Designing a minibinder against a colicin D immunity protein domain-containing protein

The target is a colicin D immunity protein domain-containing protein from Oxalobacteraceae, possibly just one of its domains.

Target sequence: MNNAFEMYCELLERFLAHKLSIQEFSVAFMERFQAETEQLDEPLFLLLDELFGDVDSTTDDPELLAKNPDFYLDKKGLETKAGDILRRMRAWRAHRVTA

Starting binder: MKTNQEFYEERADLALELAEKFANGEIDAEELAKLASKNGVLRRHQGKYTLEELANFLINVVAKAIKEAGGDEEKLKELLVEFIRKQ

Predicted complex (target, then binder):
């Protein structure tokens, strides 16, 4: 999809600006990514797929977080991962355009 | 450049590899669940389940697929791709 990059960037920006709850962001992101029938550029797909795993491992269960803190994410952890993914997406787009 | 379908096929191969390593004692249930989740083999809202529960689920899915395929390797791969895609 020609505008897929921009749509995901906007979704991430709204989440990081606290305009979406974790649940709202997670549902919108996961439904859109799972519904994609188009081939995405591989670097974009890999970034979004990594984020999908991060979203899927997010929990508010303190026992899960305590037992496996290297795997489960709380809200702040997801925000950190989402910010990193958005930064890497923008870097990839900028390099592709100037290269 | 890989299509999304090609990524699902690689994940099906990885599911079989991880199940074999678990059966051989090379990895434990928590490592199985972590590897499967991080590599997109499992997409079951992992935040609702323990790693042991996720591992048991995956092993049961693989075992059922192997039994259903009855030795047909292409059928087995198709069953696992379908599982991964439909999560």
């Amino acid at each position: 999809m020609n505008n897929a990059f921009e749509m995901y960037c906007e979704l991430l920006e709204r989440f990081l600006a606290h305009k979406l709850s974790i649940q709202e962001f997670s549902v919108a992101f996961m439904e859109r990514f799972q519904a994609e029938t188009e081939q995405l550029d591989e670097p974009l797909f890999l970034l979004l797929d990594e984020l999908f795993g991060d979203v899927d491992s997010t929990t508010d269960d303190p026992e899960l977080l305590a037992k496996n803190p290297d795997f489960y994410l709380d809200k702040k952890g997801l925000e950190t991962k989402a910010g990193d993914i958005l930064r890497r997406m923008r870097a990839w787009r900028a390099h592709r355009v100037t290269a | 450049m890989k299509t999304n379908q090609e990524f699902y096929e690689e994940r099906a191969d990885l599911a079989l590899e991880l199940a074999e390593k678990f059966a051989n004692g090379e990895i434990d249930a928590e490592e199985l669940a972590k590897l499967a989740s991080k590599n997109g083999v499992l997409r079951r809202h992992q935040g609702k389940y323990t790693l042991e529960e996720l591992a048991n689920f995956l092993i049961n899915v693989v075992a059922k697929a192997i039994k259903e395929a009855g030795g047909d390797e292409e059928k087995l791969k198709e069953l696992l791709v379908e599982f991964i895609r439909k999560q």

Every structure and every effect on binding described here is a computed prediction, not a measurement.

1. The first mutant changes the binder's S to I at position 37 and H to E at position 45, and is expected to hurt binding badly. Originally, S37 rests against target F71 and H45 makes a backbone hydrogen bond to target D56. The mutant cannot be placed reliably on the target. Crowding by isoleucine or repulsion between glutamate and D56 could be responsible.

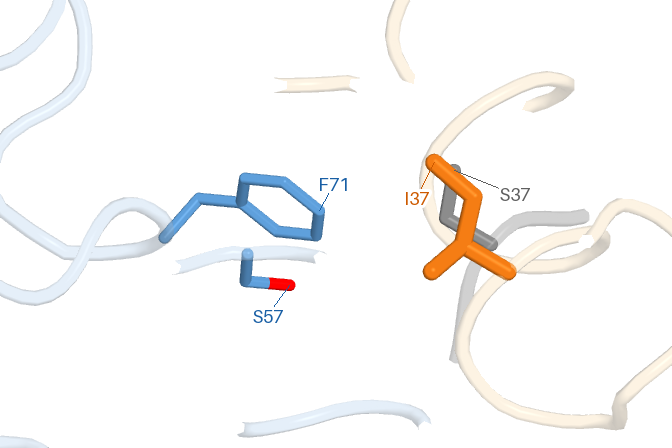
S to I at position 37 with target S57 and F71, showing the old side chain in gray, the new in orange and target residues in blue. These views use one predicted model apiece and draw its polar contacts as dashes; some don't hold up in repeat predictions, and the text doesn't count them.

2. Changing F to I at position 7, in the binder's first helix, is expected to help. Phenylalanine lies against target E42, F45 and L46, while isoleucine keeps only F45. Binder K2, however, gains packing and a backbone hydrogen bond with E42, so the smaller side chain may let the start of the chain settle closer. This becomes the running best.

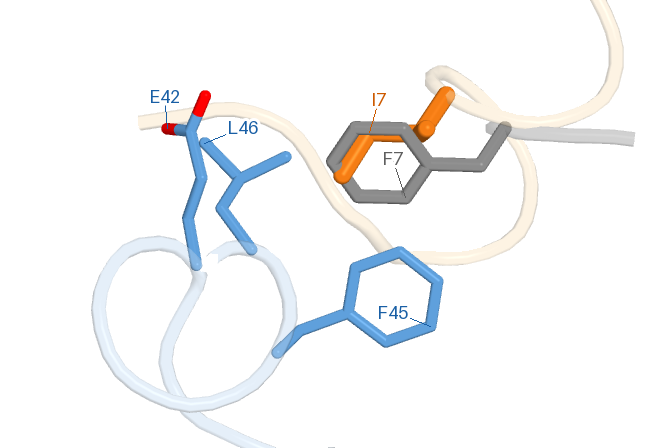
F to I at position 7, with target E42, F45 and L46.

3. H to G at position 45, with R to K at position 85, is expected to make little difference. Glycine preserves the backbone hydrogen bond to target D56, which evidently needs no histidine ring. Neither residue at position 85, in the fourth helix, holds a steady contact. The running best is unchanged.

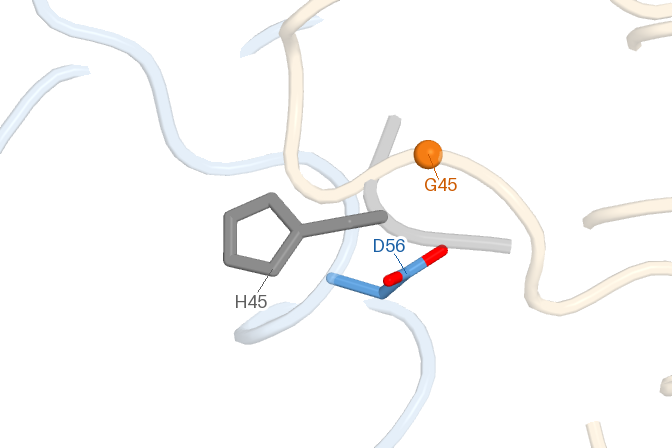
H to G at position 45, with target D56.

4. E to F at position 30 and Q to H at position 46 are together expected to hurt. Position 30 only grazes the target either way. In the binder's loop, H46 keeps the glutamine's contacts with target D56, S57 and F71, and adds a hydrogen bond to D56 and packing on S57. These contacts do not explain the setback, and both mutations are dropped.

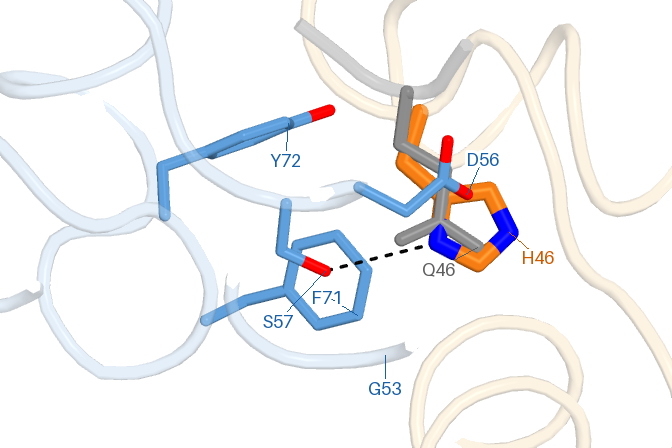
Q to H at position 46, with target G53, D56, S57, F71 and Y72.

5. The next mutant has R to K at both positions 11 and 85, and the pair is expected to help. K11, in the first helix, retains the salt bridge to target D49, while K85 just brushes target Q34. Binder I7 now reaches target L46, and binder Q46 gains a hydrogen bond to D56. Lysine may fit the first helix's contact face better, though its effect is not isolated. Both mutations enter the running best.

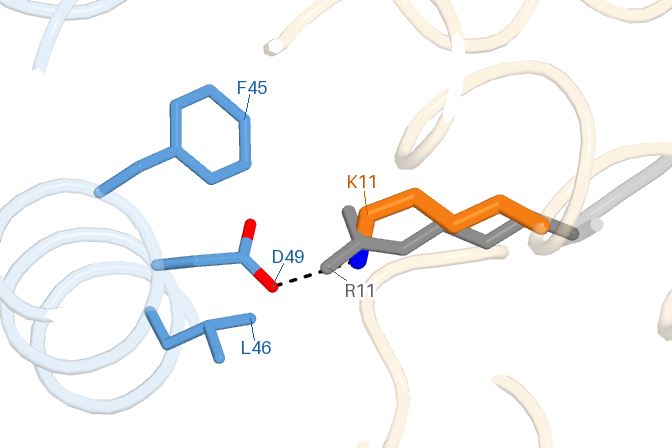
R to K at position 11, with target F45, L46 and D49.

6. A large loss of binding is expected from K to L at position 11. Leucine cannot replace lysine's salt bridge to target D49 and finds no stable partner. Since arginine and lysine both form the bridge, positive charge is probably what this position needs. K11 stays.

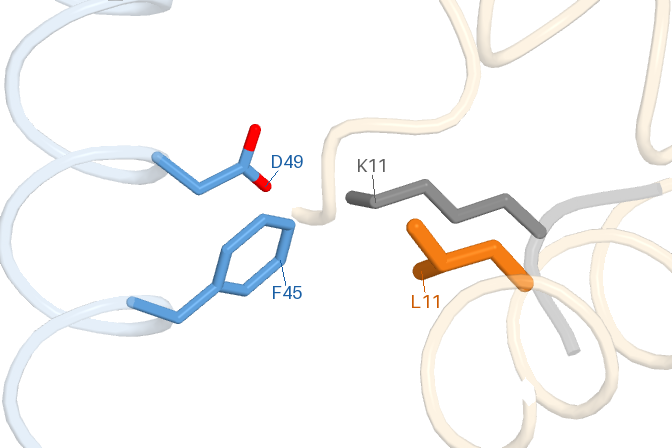
K to L at position 11, with target F45 and D49.

7. Combining K to M at position 34 with G to H at position 47 is expected to hurt. Methionine, in the second helix, still lies against target F71 but gives up the salt bridge to D70. Binder G47 makes backbone hydrogen bonds to target D56 and T59, which H47 only skims. Either loss could matter, and neither mutation is kept.

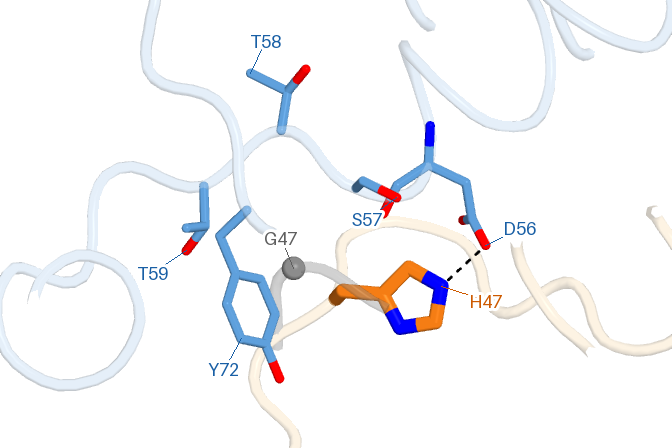
G to H at position 47, with target D56, S57, T58, T59 and Y72.

8. L to Y at position 42, alongside G to H at position 47, is also expected to hurt. Leucine's faint contact with target D56 disappears. This time H47 keeps the glycine's hydrogen bonds, but binder R44 and Q46 lose backbone bonds to D56. Both mutants with H47 disturb this loop, suggesting that it prefers glycine's small size and flexibility, although histidine is never tested alone. The running best stands.

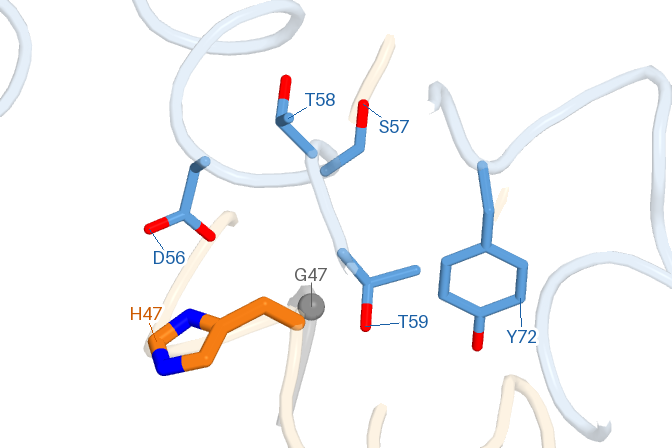
G to H at position 47, with target D56, S57, T58, T59 and Y72.

9. With K to H at position 34 and Y to R at position 49, binding is expected to suffer. Histidine touches target D70 and F71 but, being mostly uncharged, forms no salt bridge. R49 keeps the tyrosine's backbone hydrogen bond to target Y72. Binder Q46 and L51 lose backbone bonds to D56 and Y72 respectively, so a shifted loop may contribute. Both mutations are discarded.

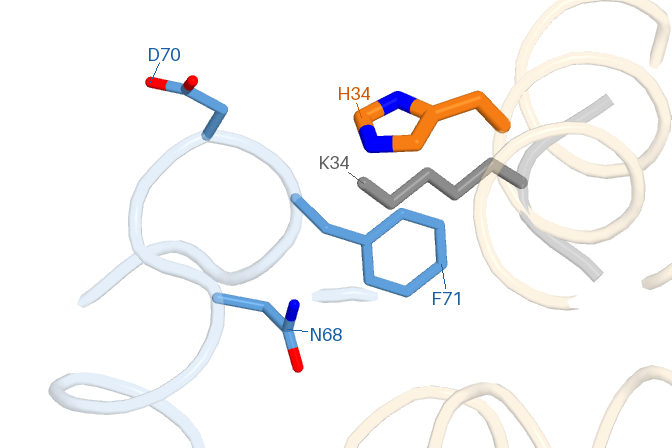
K to H at position 34, with target N68, D70 and F71.

10. N to K at position 4, paired with I to V at position 7, is expected to hurt. Binder N4 makes hydrogen bonds with target Q39 and L40 and nestles against them and F45, whereas lysine keeps only F45. The shorter valine holds on to target F45 but no longer reaches L46. The first helix appears to loosen, and the running best is retained.

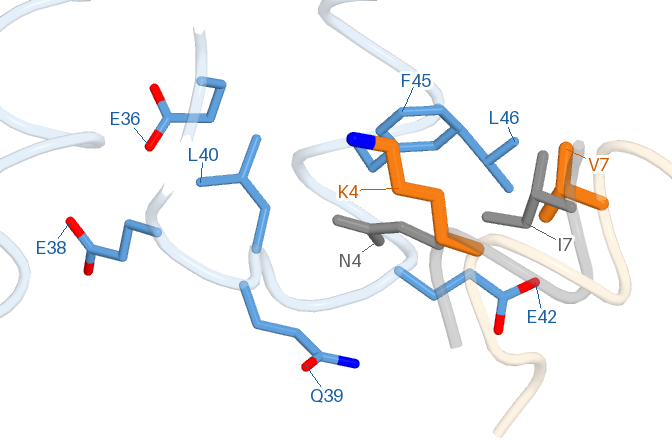
N to K at position 4 and I to V at position 7, with target residues including Q39, L40, F45 and L46.

11. Neither gain nor loss is expected from K to R at position 2 with L to I at position 51. R2 adds a salt bridge to target E42. I51, in the third helix, stays against target N68 and F71 but loses Y72, and binder K34 loses its bridge to D70. These changes may cancel, and the mutant is not adopted.

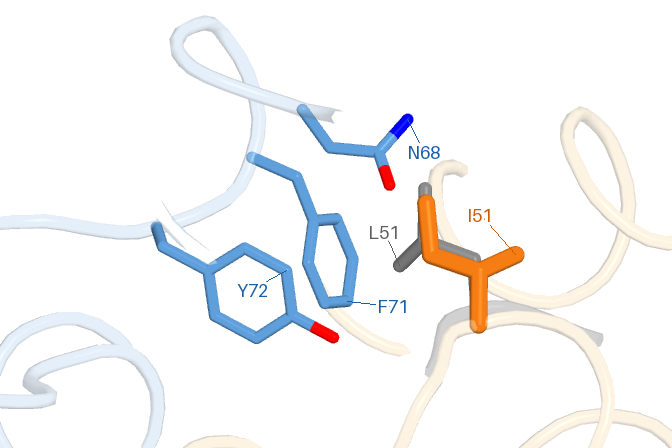
L to I at position 51, with target N68, F71 and Y72.

12. I to P at position 7 and T to V at position 50 are expected to hurt severely. I7 sits against target F45 and L46, while T50 lightly touches target L64 and Y72. The mutant yields no trustworthy bound structure. Proline lacks the amide hydrogen that a helix relies on, making it the likelier cause, but valine cannot be excluded. Neither is carried forward.

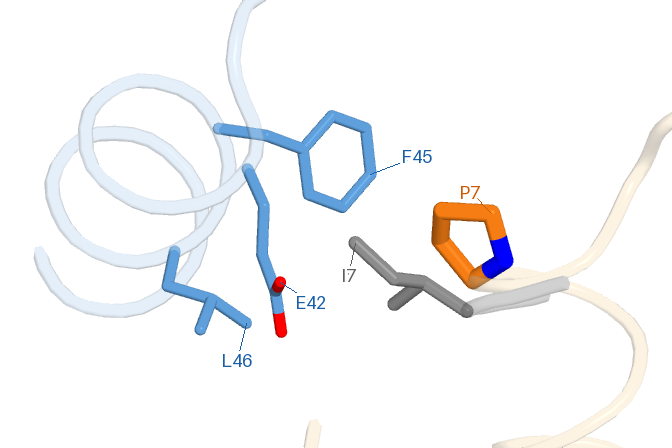
I to P at position 7, laid onto the earlier design's pose, with target E42, F45 and L46.

13. On its own, E to N at position 30 is expected to leave binding about the same. Glutamate grazes target K67 and N68, and asparagine only N68. This second-helix position seems too peripheral for the lost charge to matter. E30 remains.

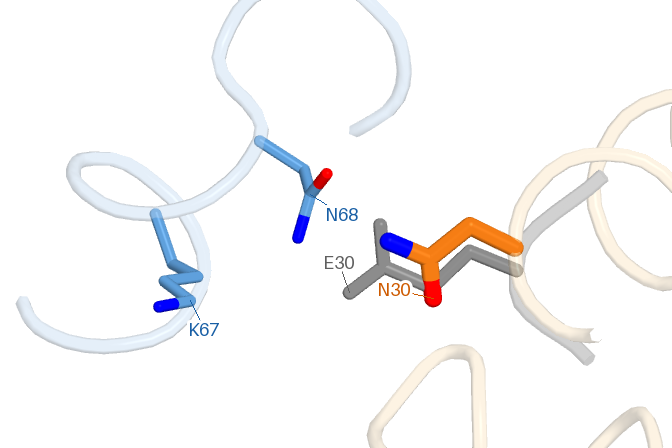
E to N at position 30, with target K67 and N68.

14. Reversing a charge, K to E at position 2, is expected to have little effect. Lysine's packing and backbone hydrogen bond with target E42 give way to a faint contact with Q39. Binder M1 also loses its contacts, while I7 picks up E42. The tip of the chain appears dispensable as an anchor, and the running best holds.

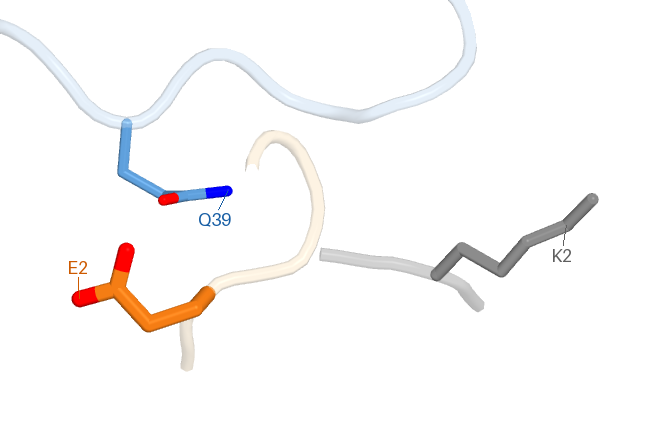
K to E at position 2, with the old binder laid onto the new pose and target Q39 drawn.

15. H to G at position 45, now with T to N at position 50, is expected to help. G45 keeps the backbone hydrogen bond to target D56, and N50, like threonine, only brushes L64 and Y72. Binder R43 regains contact with target G53. Glycine and asparagine both tolerate unusual backbone angles and may ease the loop into place, but the contacts reveal little and neither mutation is isolated. This is the new running best.

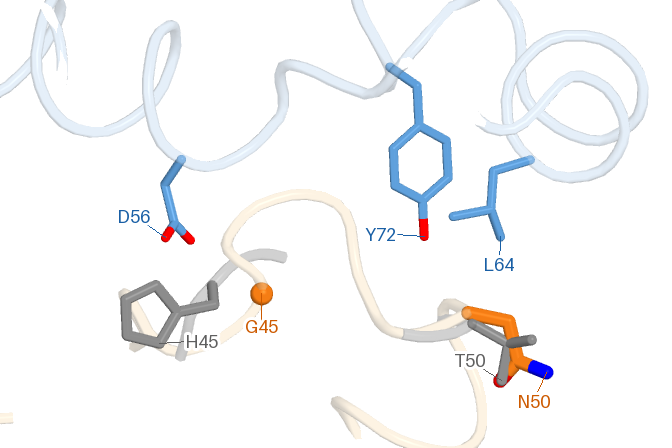
H to G at position 45 and T to N at position 50, with target D56, L64 and Y72.

16. N to E at position 4 is expected to hurt greatly. Glutamate keeps a hydrogen bond to the backbone of target L40, but loses the packing on L40 and the backbone bond to Q39. It also brings negative charge near target E38 and E42. Lysine, in a double mutant, fares poorly here too, so the site probably suits a short, neutral amide. N4 is kept.

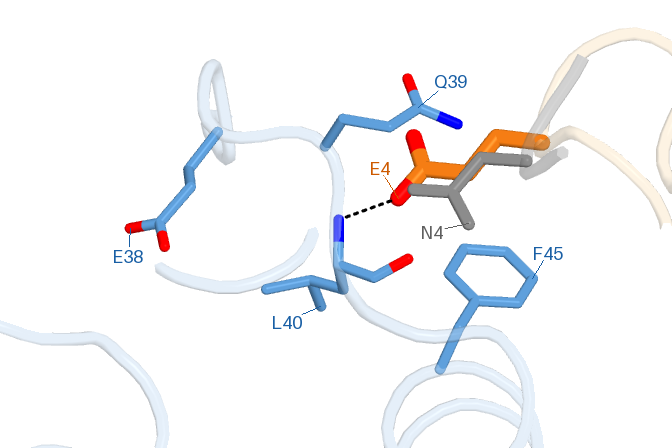
N to E at position 4, with target E38, Q39, L40 and F45.

The best design overall is mutant 15, which is predicted to bind far better than the start, with a confidently modelled interface. It carries F to I at position 7, R to K at positions 11 and 85, H to G at position 45 and T to N at position 50.

Final binder: MKTNQEIYEEKADLALELAEKFANGEIDAEELAKLASKNGVLRRGQGKYNLEELANFLINVVAKAIKEAGGDEEKLKELLVEFIKKQ

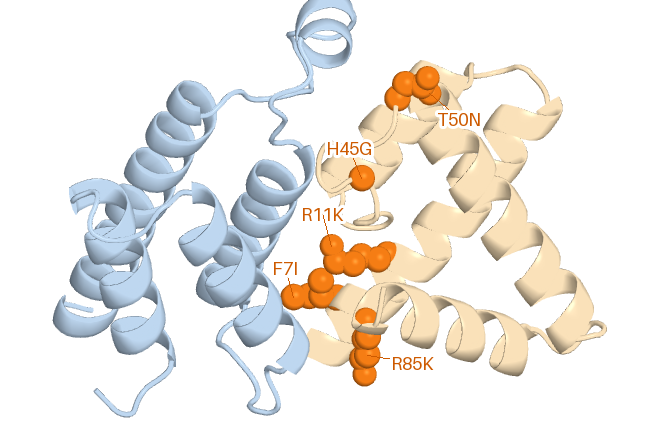
The final complex, with the target pale blue, the binder pale orange and the side chains that differ from the start as orange spheres.

In the binder's first helix, the predictions favor asparagine at position 4 against target Q39 and L40, isoleucine at 7 against F45 and L46, and a positive residue at 11 opposite D49, which binder R43 also engages. The loop from binder position 44 to 47 grips target D56 through its backbone, and the favored version has glycine at 45 and 47, glutamine at 46 and asparagine nearby at 50. Binder K34, S37 and L51 cover target F71, with lysine preferred at 34, although its bridge to D70 can lapse without a net penalty. Binder positions 2 and 30 appear more forgiving.

The predictions argue most clearly against glutamate at binder position 4 and loss of the charge at 11. On the weaker evidence of paired mutations, they also disfavor proline in the first helix and glutamate at 45 or histidine at 47, beside the target's acidic D56.